The target is a DUF3024 domain-containing protein from Desulfuromonadia.

Target sequence: MALPELVKRSVETKLQRYCEQKVPSDVPLRILYTLRGNSVTIIESRPHYCENDRWVEVPVAQFRFSPEQRLWSLYWADRNLRWHPYEGLDPDPKIETLLQEIDRDPTCIFWG

Starting nanobody (both chains are numbered sequentially): DVQLVESGGGSVQAGGSLRLSCAASGKSIIFFAMGWFRQAPGKEREGVAAGNFFYGKTYYADSVKGRFTVSLDNAENTVYLQMNSLKPEDTALYYCAANVYGRYNVYDPDAVDYWGQGTQVTVSS

Here is the predicted structure of the unmutated complex.
Amino acid sequence: MALPELVKRSVETKLQRYCEQKVPSDVPLRILYTLRGNSVTIIESRPHYCENDRWVEVPVAQFRFSPEQRLWSLYWADRNLRWHPYEGLDPDPKIETLLQEIDRDPTCIFWG
Amino acid sequence: DVQLVESGGGSVQAGGSLRLSCAASGKSIIFFAMGWFRQAPGKEREGVAAGNFFYGKTYYADSVKGRFTVSLDNAENTVYLQMNSLKPEDTALYYCAANVYGRYNVYDPDAVDYWGQGTQVTVSS
């Protein structure tokens, strides 16, 4: 299932801004997002620590939209790359609320 | 390969201070998660402090908050643990720990990719 078009455009604008502002352009890390169906995944792309020219993508956060409830839910990835509901924030109608929470990162689970 | 070598351990009276060092070789650690664990005799290894210094995130166990500070010297590729106001219950073998992808916290030793050998800290009454 895909996001409604107006929601999709708003999401893309907000995610692009967040990802561009998260790290300086002069470091070898990039923050990216993917949009698949009703899910947005924020990804850190970095060089492999020991293999030259290999890049790795490390999942940071995932936002899942429920069309029925019209709410976004925040997920975090464990070290085995499995997604779990983030319990520090209830589902919210505004994706900005989730972006603010991951940026504040009070438990250090996203950026720490 | 990454090697971690701790130093700075020793014996100190309660209320004293020590600074532990963890020199890393092989790779620059600015983008790693780096931290410290400790293990007292008869106890499980526990997380003490950690940092993802690129994002400016540090993490401390409740028992050491306000007394211990973790920091990075990027030029020396070395992580420090400054331990102030030491108590006898801080007596333990202290280990430096690294996660090469920055997914480390003080409560998950299973996320550690590389361990140091450990350095003993003994705090007497």

Every structure and binding outcome here is a computed prediction, with no laboratory measurement behind it.

Q: What does Arg103Val do in the binder's CDR3?

A: It is predicted to diminish binding sharply. Arg103 lies against target Val58 and hydrogen-bonds to the backbone of target Pro59. Valine is short and has no side-chain donor, which may explain the loss, but the variant cannot be reliably placed on the target. The starting design remains the baseline.

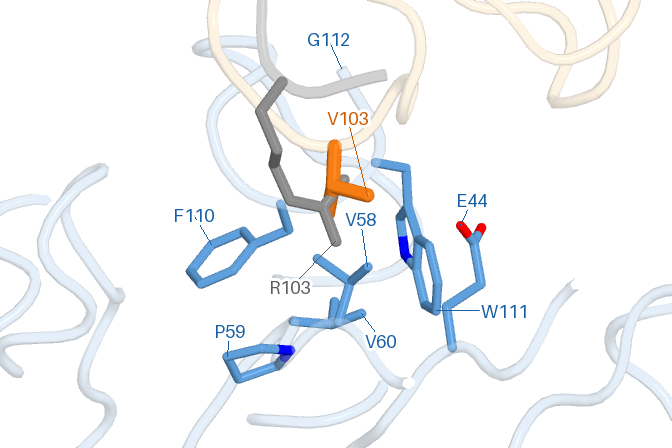
Arg103Val near target Val58, Pro59 and Phe110, with the old side chain gray, the new one orange and target residues blue. Throughout, dashed lines are the polar contacts of just the one model drawn; the text follows the consensus of the predictions, so the two can differ.

Q: How does Val100Met + Ala111Glu fare, also in CDR3?

A: Predicted affinity is much lower, and the baseline stays. Val100 rests on target Tyr49 and makes a backbone hydrogen bond to target Arg46, while Ala111 only grazes target Arg79. A glutamate might seem to suit that arginine, but no trustworthy complex emerges, and neither edit can be singled out.

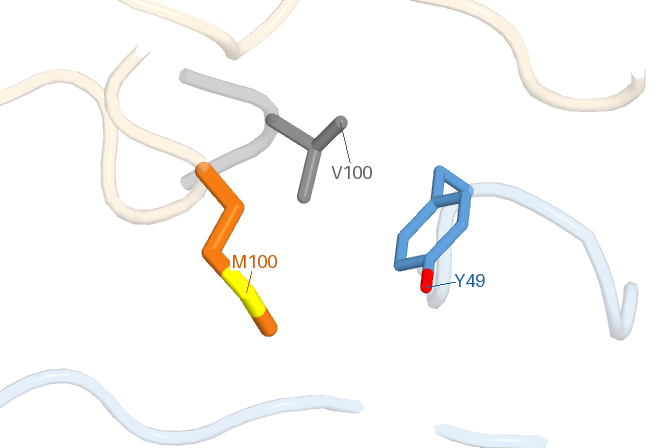
Val100Met beside target Tyr49.

Q: What follows from the CDR3 pair Gly102Ser + Tyr114Gln?

A: The variant is expected to be a weaker binder and is dropped. Ser102 gains a hydrogen bond to target Arg46, which glycine only brushes. Gln114, however, loses both the packing and the hydrogen bond that tyrosine has with target Tyr49. Losing that ring contact, or glycine's flexibility, may outweigh the new bond.

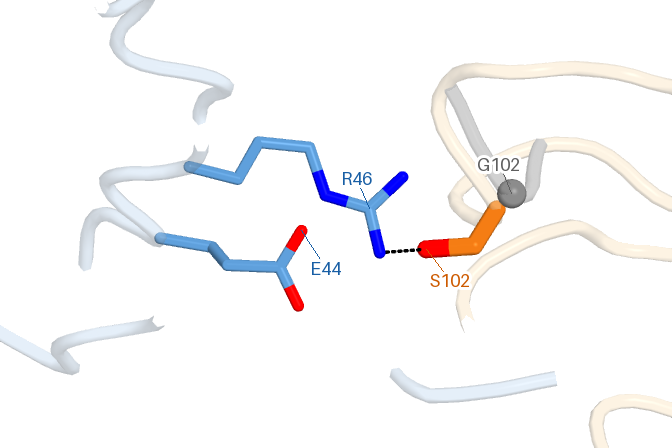
Gly102Ser with target Glu44 and Arg46.

Q: What about Lys27Trp + Tyr101Gln, spanning CDR1 and CDR3?

A: This pair is far inferior by the score. In the baseline, Lys27 lies against target Cys50 and Tyr101 against target Val56. The variant's placement is too uncertain to show whether added bulk at one site or the missing ring at the other matters more. Neither edit is kept.

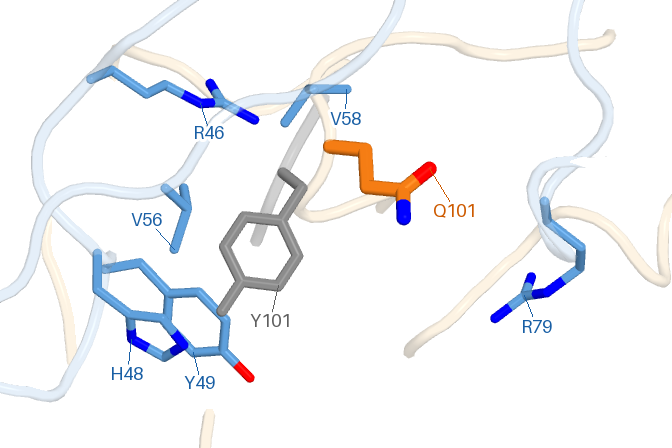
Tyr101Gln among target Arg46, His48, Tyr49, Val56 and Val58.

Q: How does the binder respond to Phe32Val + Asp108Gly?

A: Predicted affinity falls, so the baseline holds. Phe32 in CDR1 packs against target Tyr49, and Asp108 in CDR3 forms a salt bridge with target Arg79. The edits remove a ring and a complementary charge. Either could be costly, though there is no dependable model of the new interface.

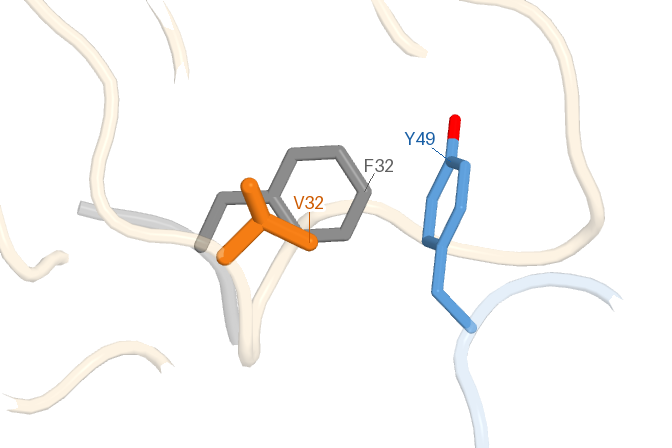
Phe32Val next to target Tyr49.

Q: What comes of Tyr101Ser + Ala111Asn in CDR3?

A: The pair is predicted to diminish binding and is set aside. Position 101 trades packing on target Val56 for a backbone hydrogen bond to target Arg46. Asn111 adds a backbone hydrogen bond with target Arg79. These bonds may not repay the lost contact with the hydrophobic valine.

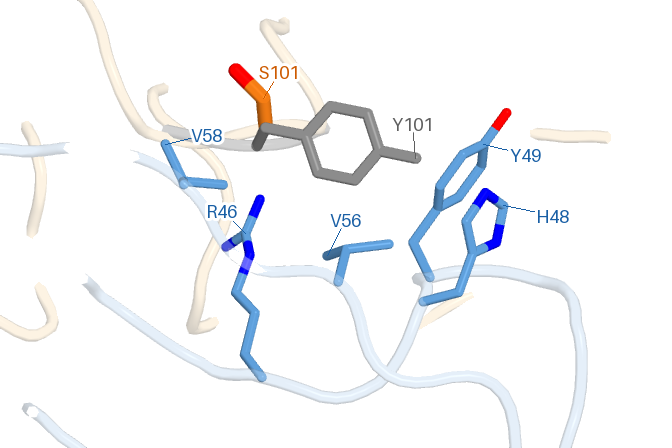
Tyr101Ser with target Arg46, Tyr49, Val56 and Val58.

Q: What is the effect of Ala33Ser in CDR1?

A: It is predicted to boost binding and becomes the baseline. Alanine has no consistent contact, whereas serine just reaches target Gly112, the last residue in the sequence. Binder Arg103 also shifts its packing from target Val58 to Phe110. A small hydroxyl may suit this polar chain end, although so light a touch explains little.

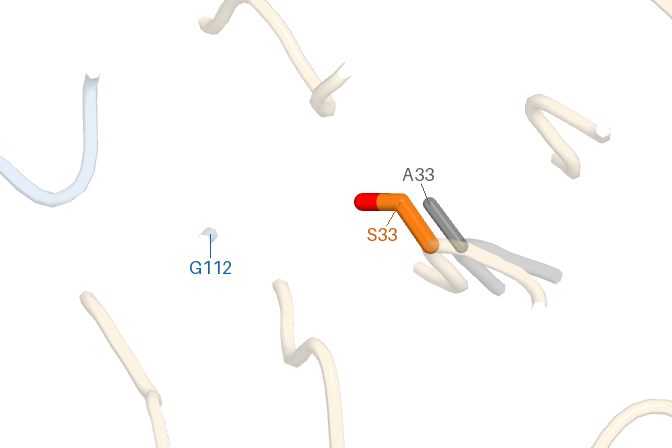
Ala33Ser beside target Gly112.

Q: With Ser33 in place, how does Phe32Trp + Lys57Ser perform?

A: It is expected to be a stronger binder, and both edits carry forward. Phe32 has no stable contact in this baseline, while Trp32 lightly touches target Arg46 and Tyr49. In CDR2, Lys57 hydrogen-bonds to the backbone of target Asp103 and Arg104 and lies along Asp105, Cys108, Trp111 and Gly112.

Ser57 makes a more compact set of contacts, hydrogen-bonding to target Asp105 and packing on Trp111. Binder Tyr104 also settles against target Asp78. A short polar residue may fit better at 57, but the tryptophan could equally be responsible.

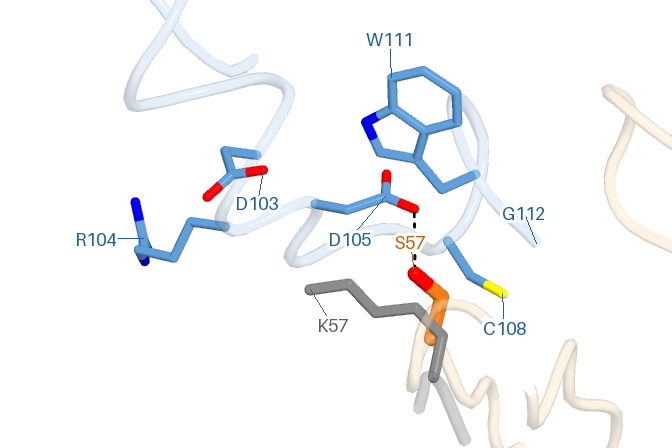
Lys57Ser with target Asp103, Arg104, Asp105, Cys108 and Trp111.

Q: What happens with Val100Pro + Tyr101Asn + Tyr114Phe in CDR3?

A: Predicted affinity is higher, making this the baseline. Pro100 preserves valine's contacts with target Arg46 and Tyr49. Asn101 gives up tyrosine's packing on target Arg46, Tyr49 and Val58, but retains Val56 and the bond to Tyr49's backbone, and it adds packing and a hydrogen bond with target His48. Phe114 still rests on target Tyr49, which suggests that the hydroxyl is dispensable.

Elsewhere, binder Val2 meets target Tyr49, and binder Arg103 loses both a salt bridge to target Glu44 and an unfavorable approach to the like-charged target Arg46. The gain belongs to the edits as a group.

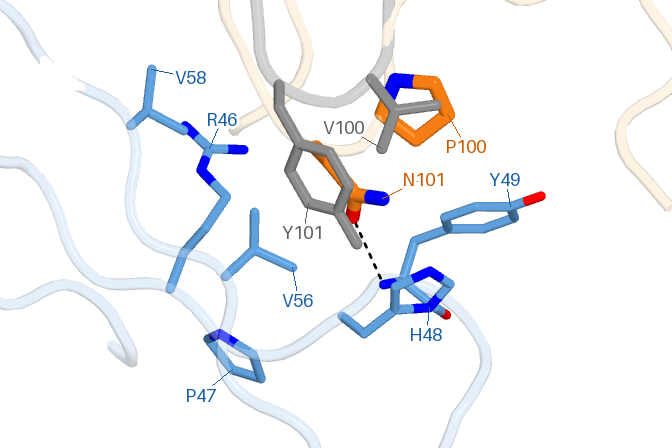
Tyr101Asn and Val100Pro near target Arg46, His48, Tyr49 and Val56.

Q: Where does Asn52Tyr + Ala111Tyr leave the design?

A: It is expected to be a much weaker binder and is discarded. In CDR2, Asn52 sits against target Gly112, while Tyr52 instead hydrogen-bonds to target Glu44 and Arg46. Tyr111 stays on target Arg79 and adds a bond to its backbone. Meanwhile, binder Ser33 loses a hydrogen bond to target Gly112, and binder Tyr55 stops packing on target Glu44. The added bulk may displace neighbors that already fit.

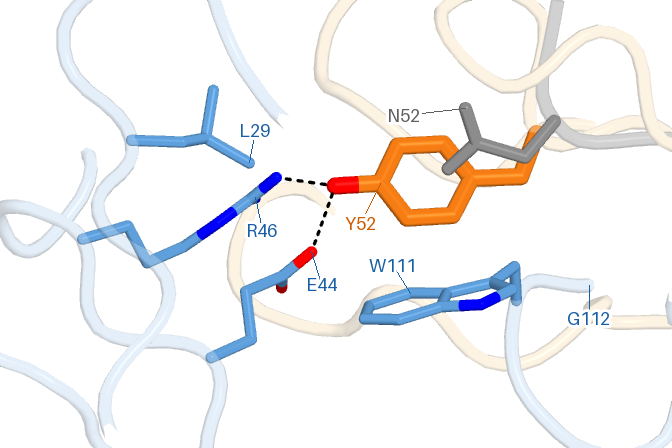
Asn52Tyr with target Glu44, Arg46, Trp111 and Gly112.

Q: What does Phe31Tyr do in CDR1?

A: Predicted affinity is essentially unchanged, and the baseline keeps Phe31. Either ring covers the hydrophobic target loop residues Val27, Pro28 and Leu29, and the backbone hydrogen bond to target Arg46 persists. The extra hydroxyl finds no evident partner.

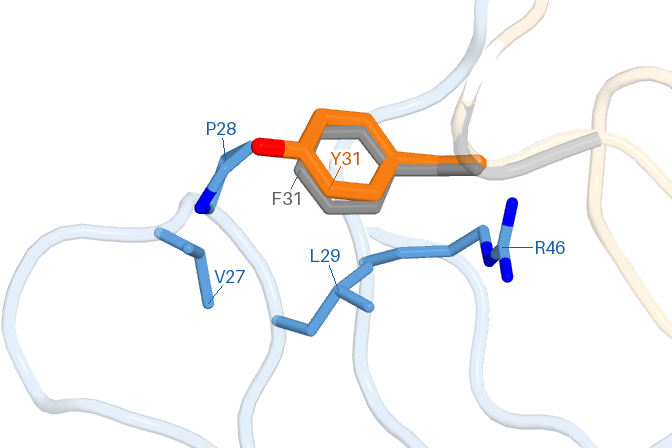
Phe31Tyr against target Val27, Pro28, Leu29 and Arg46.

Q: How does Asn101Phe + Gly102Glu compare in CDR3?

A: It is inferior by the score and is not adopted. Phe101 packs against target His48, Tyr49 and Val56, but loses asparagine's hydrogen bonds to His48 and the Tyr49 backbone. Glu102 makes only glancing contact with target Arg79. The lost bonds may matter, as may replacing Gly102, a feature shared with the unfavorable Gly102Ser round.

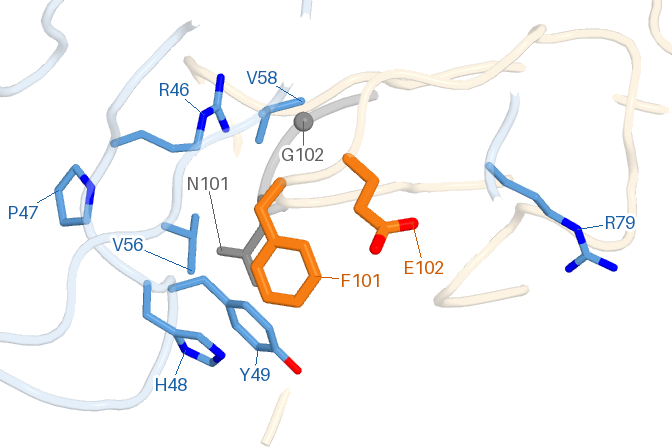
Asn101Phe and Gly102Glu among target Arg46, His48, Tyr49, Val56 and Arg79.

Q: What results from Ser57Pro + Arg103Lys + Tyr107Asn, across CDR2 and CDR3?

A: Together they are predicted to diminish binding, and the baseline stands. Pro57 packs against target Asp105, Cys108 and Trp111, but cannot supply serine's hydrogen bond to Asp105. Lys103 bonds to the backbone of target Ile109 and lies on Phe110, whereas arginine has only faint contacts in this baseline. Asn107 loses tyrosine's light touch on target Thr107. The missing bond at 57 is one plausible cause among several.

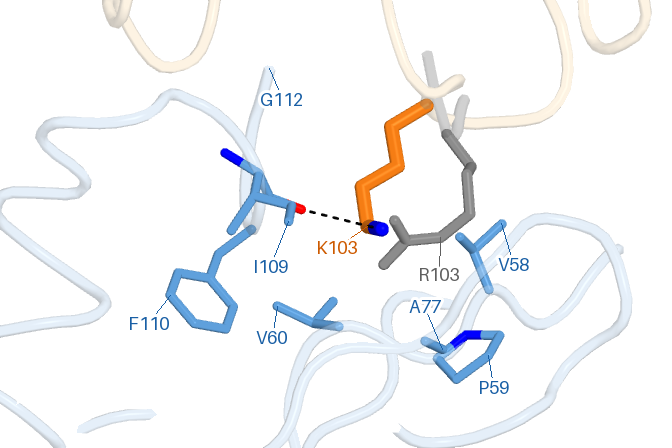
Arg103Lys near target Val58, Pro59, Ile109 and Phe110.

Q: What about Asn101Glu alone?

A: The variant is about level by the score, so Asn101 stays. Glutamate retains the hydrogen bond to target His48 and the packing on Val56. It lacks the bond to target Tyr49's backbone, but lies against that residue and Arg46. The position appears to accept either polar side chain, with no clear reward for negative charge.

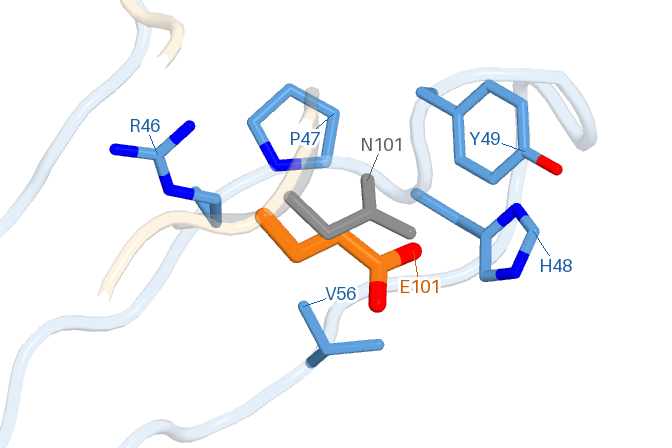
Asn101Glu with target Arg46, His48, Tyr49 and Val56.

Q: What is the outcome of Tyr104Ile + Tyr107Glu in CDR3?

A: Predicted affinity hardly moves, and both tyrosines remain. In the baseline, Tyr104 only skims target Cys108 and Gly112, and Tyr107 skims target Thr107. Neither replacement makes a lasting contact, so these side chains seem to contribute little at this stage.

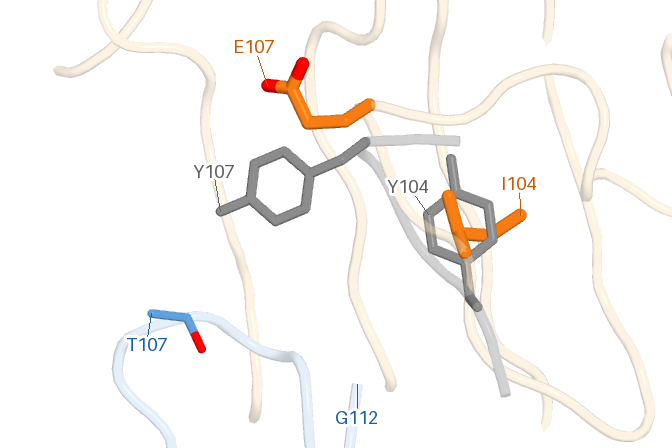
Tyr104Ile and Tyr107Glu near target Thr107 and Gly112.

Q: How does the CDR2 pair Asn52Phe + Ser57Arg fare?

A: It is predicted to diminish binding greatly and is rejected. Phe52 still touches target Gly112. Arg57 exchanges serine's contacts with target Asp105 and Trp111 for bonds to the backbone of target Asp103, Arg104 and Gly112. As in the Asn52Tyr round, binder Ser33 loses its bond to target Gly112, and here binder Phe31 also leaves target Val27. Crowding near the target's chain end is a reasonable guess, though neither edit is isolated.

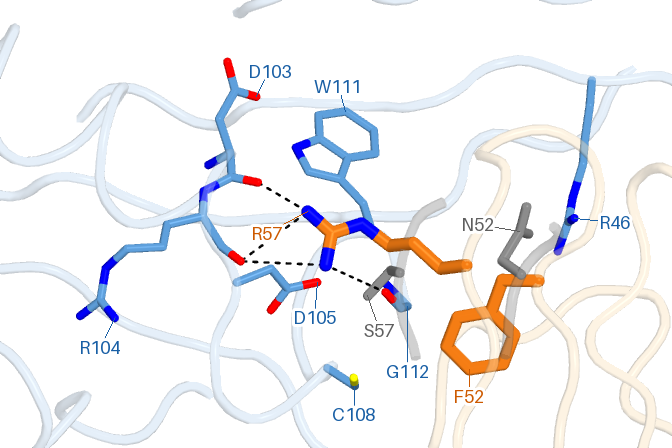
Ser57Arg and Asn52Phe with target Asp103, Arg104, Asp105, Trp111 and Gly112.

Q: What does Tyr55Ile do in CDR2?

A: Predicted affinity is lower, so the baseline is retained. Tyr55 packs against target Lys22, Val23, Glu44 and Trp111 and hydrogen-bonds to Glu44. Isoleucine reaches only Lys22 and Trp111. Despite new contacts elsewhere, including binder Phe54 on target Pro24, this single edit suggests that the site favors a long ring with a polar tip.

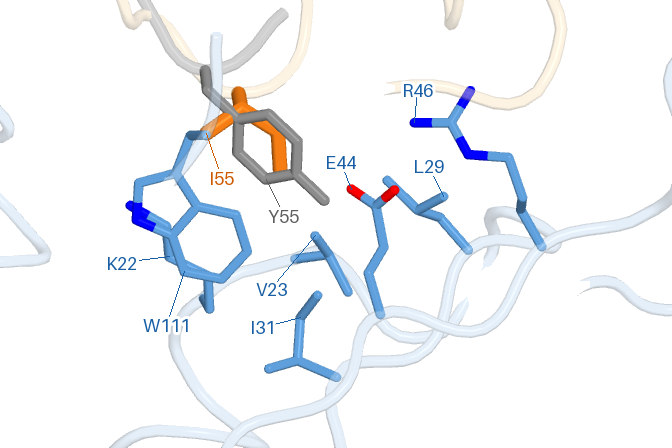
Tyr55Ile among target Lys22, Val23, Glu44 and Trp111.

Q: What follows from Pro100Thr + Asn105Val in CDR3?

A: The pair is superior by the score and becomes the baseline. Thr100 keeps the backbone hydrogen bond to target Arg46 and the packing on Tyr49. Neither residue at binder position 105 has a persistent target contact.

Around them, binder Lys27 gains packing on target Cys50, Trp32 packs on target Tyr49, and Asn52 bonds to target Trp111's backbone. Binder Val2 leaves target Tyr49, and Lys27 and Asn101 lose their bonds to its backbone. A change in loop shape may be involved, but the edited residues' own contacts do not explain the gain.

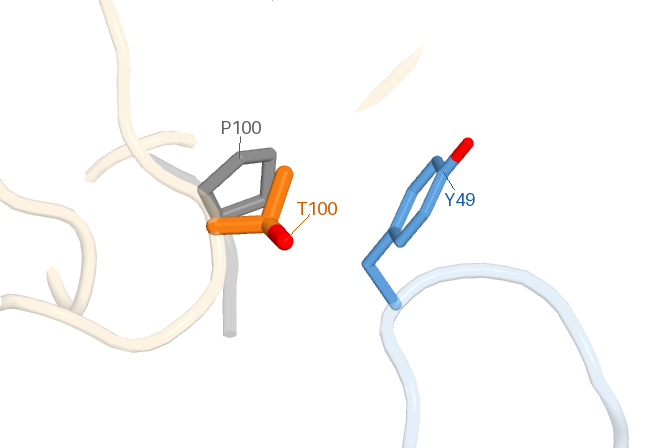
Pro100Thr beside target Tyr49.

This last baseline is the best design overall, with a confidently modelled interface and much higher predicted affinity than the start. It carries Phe32Trp + Ala33Ser + Lys57Ser + Val100Thr + Tyr101Asn + Asn105Val + Tyr114Phe.

Final sequence: DVQLVESGGGSVQAGGSLRLSCAASGKSIIFWSMGWFRQAPGKEREGVAAGNFFYGSTYYADSVKGRFTVSLDNAENTVYLQMNSLKPEDTALYYCAANTNGRYVVYDPDAVDFWGQGTQVTVSS

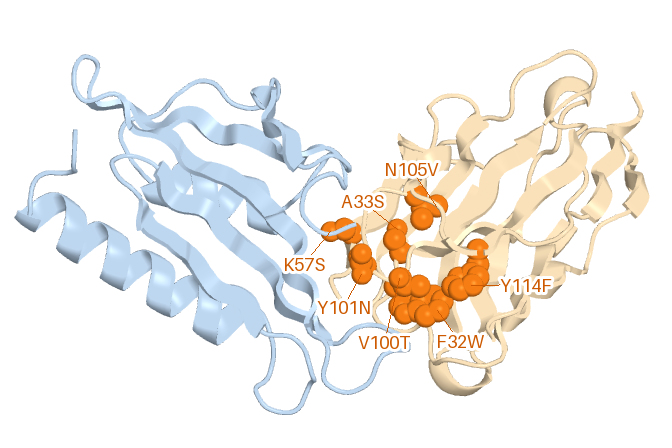
The whole final complex, with the target pale blue, the binder pale orange and side chains that differ from the start as orange spheres.

For this target, the predictions favor aromatic side chains on its hydrophobic patches. Binder Phe31 (or tyrosine) and Phe54 cover the loop around target Val27 and Leu29, while Trp32 and Phe114 meet target Tyr49. Tyr55 adds both packing and a hydrogen bond to target Glu44.

Near the target's chain end, the favored binder residues are small and polar: Ser33, Asn52 and Ser57. In CDR3, the predictions favor a compact residue at 100, whose backbone bonds to target Arg46, asparagine or glutamate at 101, and glycine at 102. Binder Arg103 bonds to the backbone of target Pro59, Ile109 and Phe110 in the final model, and binder Asp108 and Asp110 pair with target Arg79. Binder Tyr104 and Tyr107 also make extensive contacts there, though they appear replaceable in an earlier baseline.

The clearest edits to avoid, each tested alone, are Arg103Val and Tyr55Ile. Rings at binder position 52, larger residues at 111 and replacements for Gly102 also accompany lower predicted affinity, but always alongside other edits, so those cautions are less certain.